Client: My target is a polymerase nucleotidyl transferase domain-containing protein from Aminivibrio: MTAQRPVEDKKTIFATLETVRNDLSTLGVVSIGLFGSFARGEQNDESDVDLLVEFEEEKRTFDNFMDLAFLLESLFGRKVEIITPEAMSPYILPTVLKEVELFHVAA

The starting antibody Fv is: VH: EVQLVESGGGLVQPGGSLRLSCAASGFTYEVHLIHWVRQSPGKGLEWVARIFRVGQITRYADSVKGRFTISADTSKNTAYLQMNSLRAEDTAIYYCSRLPPSKSGDSSYWGQGTLVTVSS VL: DIQMTQSPILLSASVGDRVTITCRASQDISNDLAWYQQRTNGSPRLLIYSASNLESGVPSRFSGSRSGTDFTLTISSLQPEDIADYYCQQDLGLPLTFGAGTKVEIK

Predicted structure:
């Protein structure tokens, strides 16, 4: 297990996601968008990882959502906050989209 | 060459226990996802359990929940299936497999299987 | 659970014949379907992924297709080495489920 140390920056987050493409695809993940302090380079030792996640519609289930959260928390050594575009406030989403950096599971 | 090798099968009485092992070799990267699938004349191919090695995240078929435990060794490329409270209907050839999503285009890999017989 | 209804159970044909095996899913599974070959005393071998894509190293006489929830495996010219059992498998969701299988024999 390589994720004992918390990820420190967005470069490490994206490199780590690269290592688990098949796991992400198994859970139905289409893309992962990084936003919040990690996307802005403002993270500190207590920062959560904020993720905007798009699922295949048929695989957007509670079980897959929870399995993804545990998977990514284990990988990143940090708490992750996962939200889908469908669940995000229409007042907040435009701001998030301006800073989001995307990881596409299908390369 | 990529191989998955099961071991630990055998003859056991109902109510007994067995531990199956799945050793992975020949992969150029760490194997993250393992399934156990069993095959019997009565029920054909039947999915049993899945583990993501990262985080030890497990899912089980309803027929084995509470009786079987899938696990992975964090220091080796090996997965396990602990089978407790075995029943006659658990008699099958047990395969460990790497079954990527069919959309990914990645290859699937199956071991040769290990026979578990549950009989008085 | 998603049921996979496979037919025929037994298919007997001559070398060179075109043979067709079908699976029907109990619900829409998109293209999340694989076909496997299993020879006597062997392990399953992937033939077709994503309903219609040929796996590397599989002869081009094998093909797969989808019409709604009906999926078809075709062998365009049956060869002696194609004697085996054939299974479909869905991976839209857990539990992963398989068809009951088709035994292919040569007359």

Where do they meet?

Consultant: The structures and outcomes here all come from computation, not measurement. Numbering runs sequentially along each chain. Antibody residues carry HC or LC, for heavy or light chain, and unmarked residues are the target's.

The HC sits on two helical stretches, around Asn22 to Leu27 and Asp63 to Leu75, which offer a hydrophobic patch bordered by aspartates. The LC faces a loop bearing Glu56, Glu58 and Lys59. The starting design is our first baseline.

Client: What happens with HC R50G + F52W?

Consultant: HC Arg50 forms a salt bridge with Asp67, and HC Phe52 rests against Asp23, Thr26 and Leu27. Predicted affinity decreases sharply, and no reliable binding arrangement emerges. Glycine cannot pair with Asp67, and tryptophan may crowd the patch.

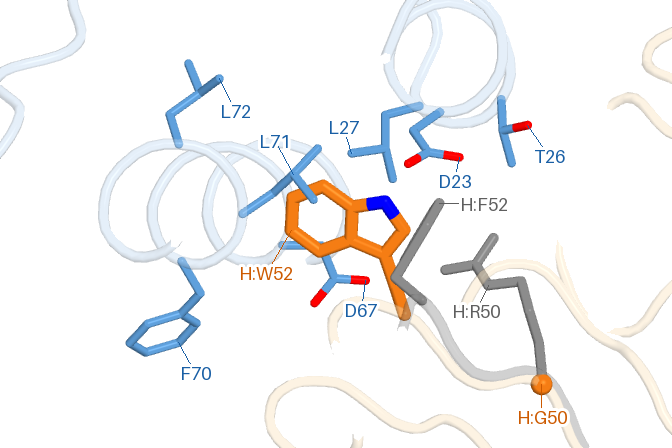
HC R50G + F52W overlaid on the baseline pose near Thr26, Leu27 and Asp67, with old side chains gray, new ones orange and target residues blue. Throughout, dashed lines are the polar contacts of just the one model drawn; the text counts only contacts that most of the models share.

Client: And HC F52I + R59Y?

Consultant: This replaces the same ring, plus HC Arg59, which pairs with both Asp63 and Asp67. The design is far inferior by the score, and its placement is uncertain. Losing a flat ring, a positive charge or both could be responsible.

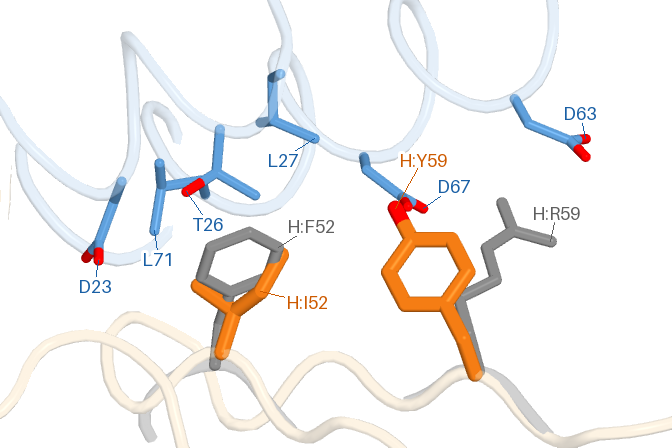
HC F52I + R59Y overlaid on the baseline pose near Leu27, Asp63 and Asp67.

Client: What about LC S30W + E55Q?

Consultant: Neither LC Ser30, in CDR-L1, nor LC Glu55, in CDR-L2, keeps contact with the target. Predicted affinity increases, and this becomes the baseline. LC Trp30 lies against Glu58, while LC Gln55 stays clear. HC His32 gains a hydrogen bond to the Thr19 backbone, and LC Asp32 replaces LC Asp28 as the like charge near Glu58. Added packing and reduced negative charge may both help, but their effects cannot be separated.

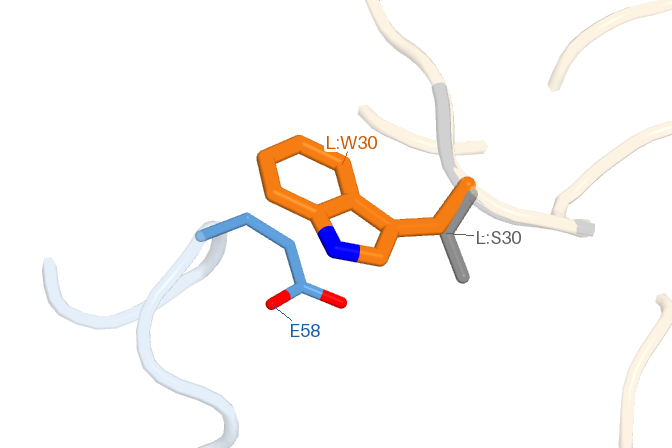
LC S30W beside Glu58.

Client: How does HC L33I + R59S fare?

Consultant: HC Leu33 touches Thr26, and in this baseline HC Arg59 supplements its salt bridges with a hydrogen bond to the Asp63 backbone. There is a large decrease in predicted affinity, with no dependable pose. Serine is probably too short and lacks the charge, though isoleucine's branching could also matter.

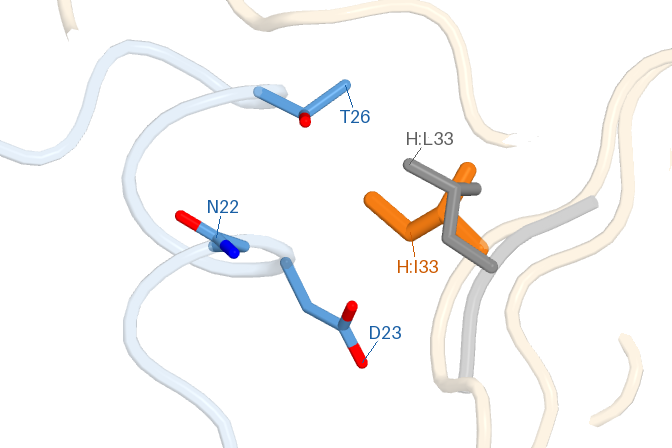
HC L33I overlaid on the baseline pose near Asp23 and Thr26.

Client: And HC R59T + P101L?

Consultant: Besides that arginine, this changes HC Pro101, which holds CDR-H3 against Ser25 and Thr26. By the score it is far inferior, and the complex is unresolved. Threonine cannot form salt bridges, and leucine may loosen a loop that proline stiffens.

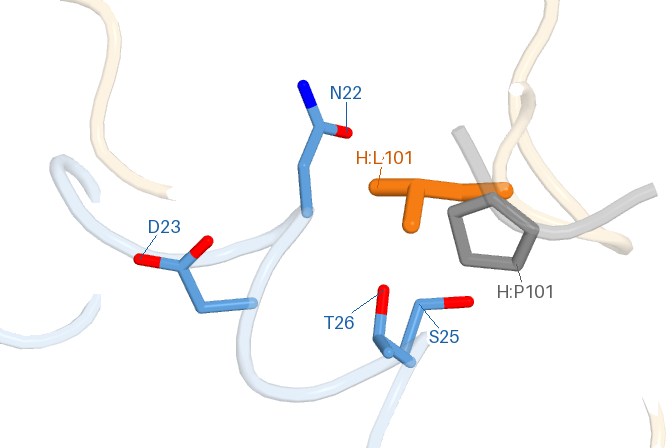
HC P101L near Asn22, Ser25 and Thr26.

Client: What does HC F52Q + S104N do?

Consultant: HC Phe52 now reaches Leu71 as well, whereas HC Ser104 only grazes Asn22. Predicted affinity decreases steeply, leaving no trustworthy pose. I suspect a polar amide is a poor substitute for a ring between leucines.

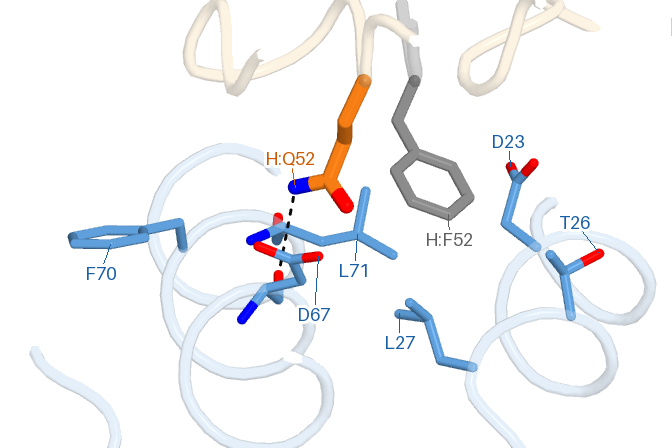
HC F52Q among Thr26, Leu27 and Leu71.

Client: Take HC L33R + LC W30Y.

Consultant: HC Leu33 meets Thr26, and LC Trp30 meets Glu58. The design is much inferior by the score, with uncertain docking. A long, charged arginine may not fit the leucine's space, and tyrosine offers less surface than tryptophan.

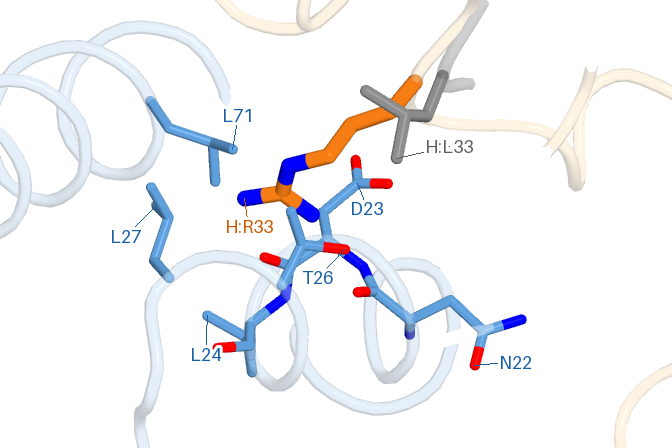
HC L33R overlaid on the baseline pose near Asp23, Thr26 and Leu27.

Client: What about LC W30T + L92Y?

Consultant: Both old residues lean on Glu58, and LC Leu92 also touches Lys59. Predicted affinity decreases greatly. LC Tyr92 keeps that packing and hydrogen-bonds to both residues, but LC Thr30 loses touch. The hydrogen bonds from HC His32 to Thr19 and HC Gly55 to Ser74 also disappear, so the local gains may come at the cost of the wider fit.

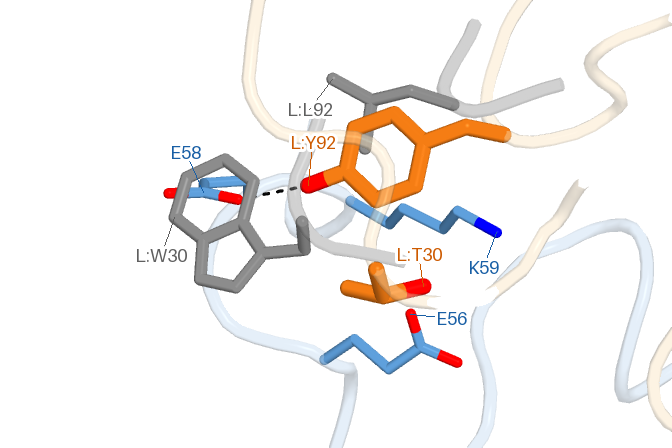
LC W30T + L92Y beside Glu56, Glu58 and Lys59.

Client: And HC I57P + S104N?

Consultant: HC Ile57 sits on Asp67, Phe70 and Leu71, while HC Ser104 skims Asn22. This design is inferior by the score. HC Pro57 keeps the same partners and HC Asn104 hydrogen-bonds to Ser25, but HC Phe52 loses Thr26 and HC Gly55 loses its bond to Ser74. Proline may be bending CDR-H2 out of position.

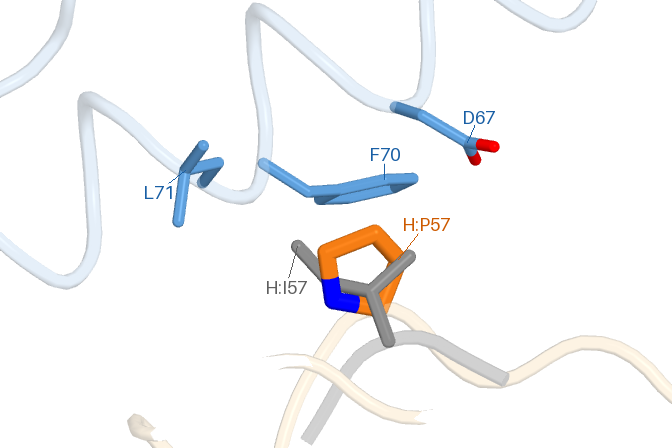
HC I57P against Asp67, Phe70 and Leu71.

Client: How about the conservative pair, HC I57L + R59K?

Consultant: The old residues together cover Asp63, Asp67, Phe70 and Leu71. Predicted affinity decreases markedly. HC Lys59 pairs only with Asp67, HC Leu57 retains only Phe70 and Leu71, and neighboring CDR-H2 packing thins. Charge alone may be insufficient, since arginine's broad tip can span both aspartates.

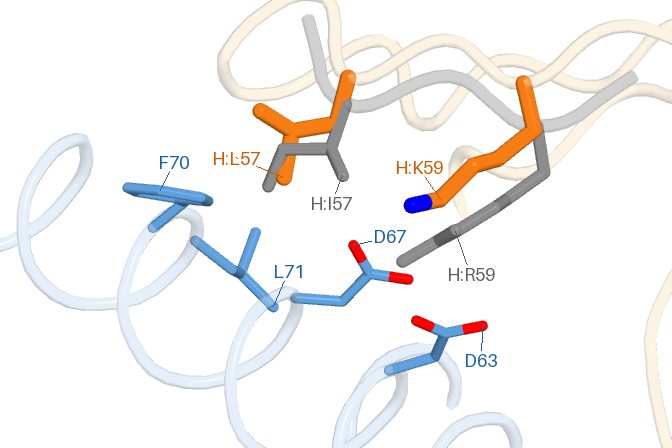
HC I57L + R59K near Asp63, Asp67, Phe70 and Leu71.

Client: What comes of HC F52W + D106Y?

Consultant: HC Phe52 occupies the hydrophobic patch, and HC Asp106 hydrogen-bonds to Asn22. The result is far inferior by the score, without a credible pose. Both replacements add bulk, so crowding is plausible at either position.

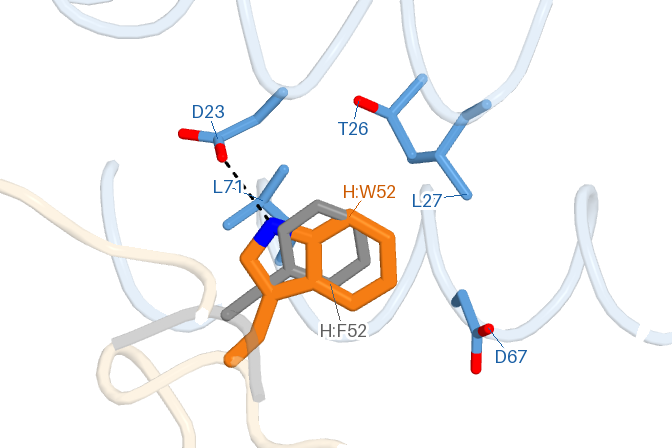
HC F52W near Thr26, Leu27 and Leu71.

Client: And HC I57L + R59H?

Consultant: Again the edits replace the packing on Phe70 and Leu71 and the bridges to Asp63 and Asp67. A large decrease in predicted affinity follows, and the pose is unsettled. Histidine, shorter and mostly neutral, probably cannot stand in for arginine.

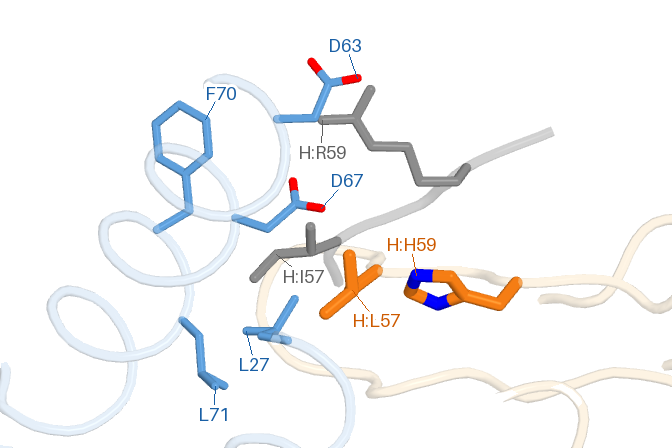
HC I57L + R59H near Asp63, Asp67, Phe70 and Leu71.

Client: What about HC R50K + LC D32Y?

Consultant: HC Arg50 pairs with Asp67, while LC Asp32 sits near the like charges of Glu56 and Glu58. The design is far inferior by the score, with no firm placement. Lysine may miss arginine's geometry, or tyrosine may be too large; this pair alone cannot say.

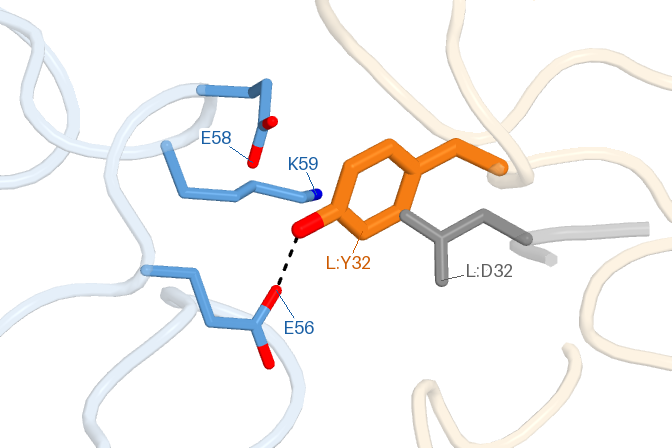
LC D32Y near Glu56, Glu58 and Lys59.

Client: And HC R53M + LC D32Y?

Consultant: HC Arg53, in CDR-H2, has no lasting target contact, and LC Asp32 faces those glutamates. Predicted affinity increases, making this the baseline. LC Tyr32 hydrogen-bonds to Glu56 and Glu58 and lies against Glu58 and Lys59, plausibly turning repulsion into attraction. HC Thr74 gains a bond to the Met1 backbone, and HC Pro101 reaches Asn22. HC Met53 makes no steady contact, though it could contribute indirectly. Since the tyrosine fits here, HC R50K is the likelier problem in the previous design.

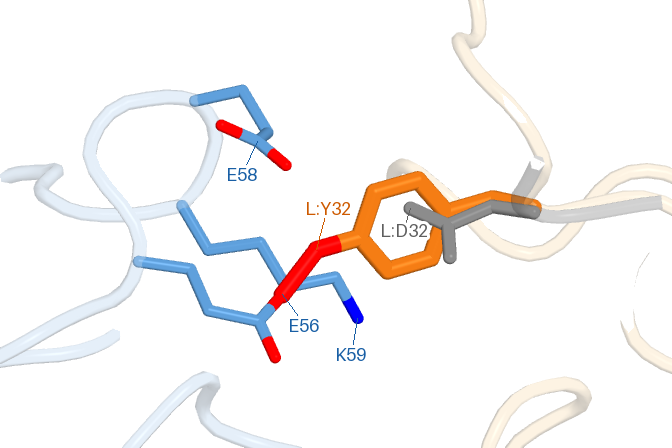
LC D32Y alongside Glu56, Glu58 and Lys59.

Client: How does HC I57Y + R59E fare?

Consultant: HC Ile57 still covers Asp67, Phe70 and Leu71, and HC Arg59 bridges the aspartates. Predicted affinity decreases sharply, with no convincing pose. Glutamate likely repels Asp63 and Asp67, and tyrosine may crowd the helix.

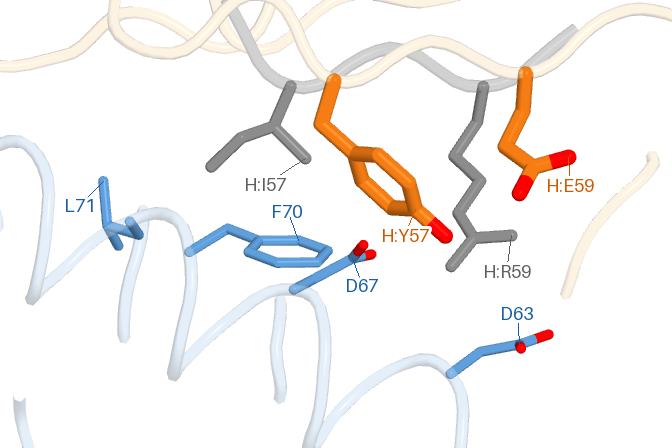
HC I57Y + R59E near Asp63, Asp67, Phe70 and Leu71.

Client: And HC R50D + P101L?

Consultant: HC Arg50 holds Asp67, and HC Pro101 touches Asn22, Ser25 and Thr26. By the score this is far inferior, and its docking is unclear. Aspartate would face a like charge, while leucine may reshape CDR-H3.

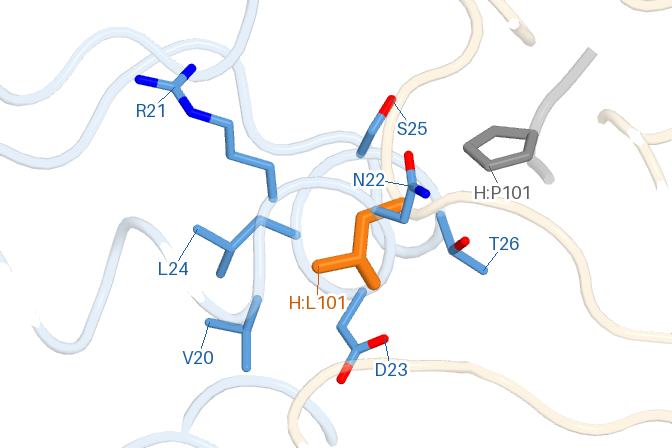
HC P101L overlaid on the baseline pose near Asn22, Ser25 and Thr26.

Client: Which design is best overall?

Consultant: The one carrying HC R53M + LC S30W + LC D32Y + LC E55Q. It is far superior to the start by the score, and its interface is predicted with confidence.

Its sequence is: VH: EVQLVESGGGLVQPGGSLRLSCAASGFTYEVHLIHWVRQSPGKGLEWVARIFMVGQITRYADSVKGRFTISADTSKNTAYLQMNSLRAEDTAIYYCSRLPPSKSGDSSYWGQGTLVTVSS VL: DIQMTQSPILLSASVGDRVTITCRASQDIWNYLAWYQQRTNGSPRLLIYSASNLQSGVPSRFSGSRSGTDFTLTISSLQPEDIADYYCQQDLGLPLTFGAGTKVEIK

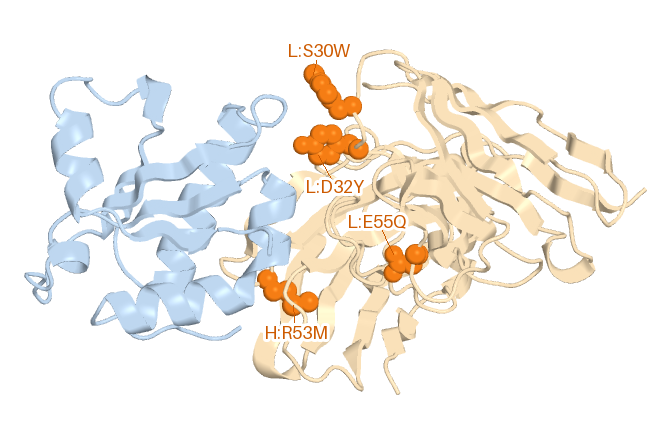
The final complex, with the target pale blue, the binder pale orange and side chains that differ from the start as orange spheres.

Client: So what does this target want from a binder?

Consultant: The predictions favor arginines at HC 50 and 59 for the Asp63 and Asp67 patch. Between the helices they favor closely fitted hydrophobic side chains: HC Leu33, Phe52, Val54 and Ile57, with HC Pro101 against Thr26. At the loop bearing Glu56, Glu58 and Lys59, they favor aromatics, with LC Trp30 for packing and LC Tyr32 for hydrogen bonds, alongside LC Leu92 and the salt bridge from HC Lys103 to Glu56.

They disfavor acids facing the target's carboxylates, lysine in place of either key arginine, and changes of size or polarity in the hydrophobic core. Because every design pairs its edits, these preferences are inferred, but the gains come from changing positions that are idle or face like charges while leaving the core intact.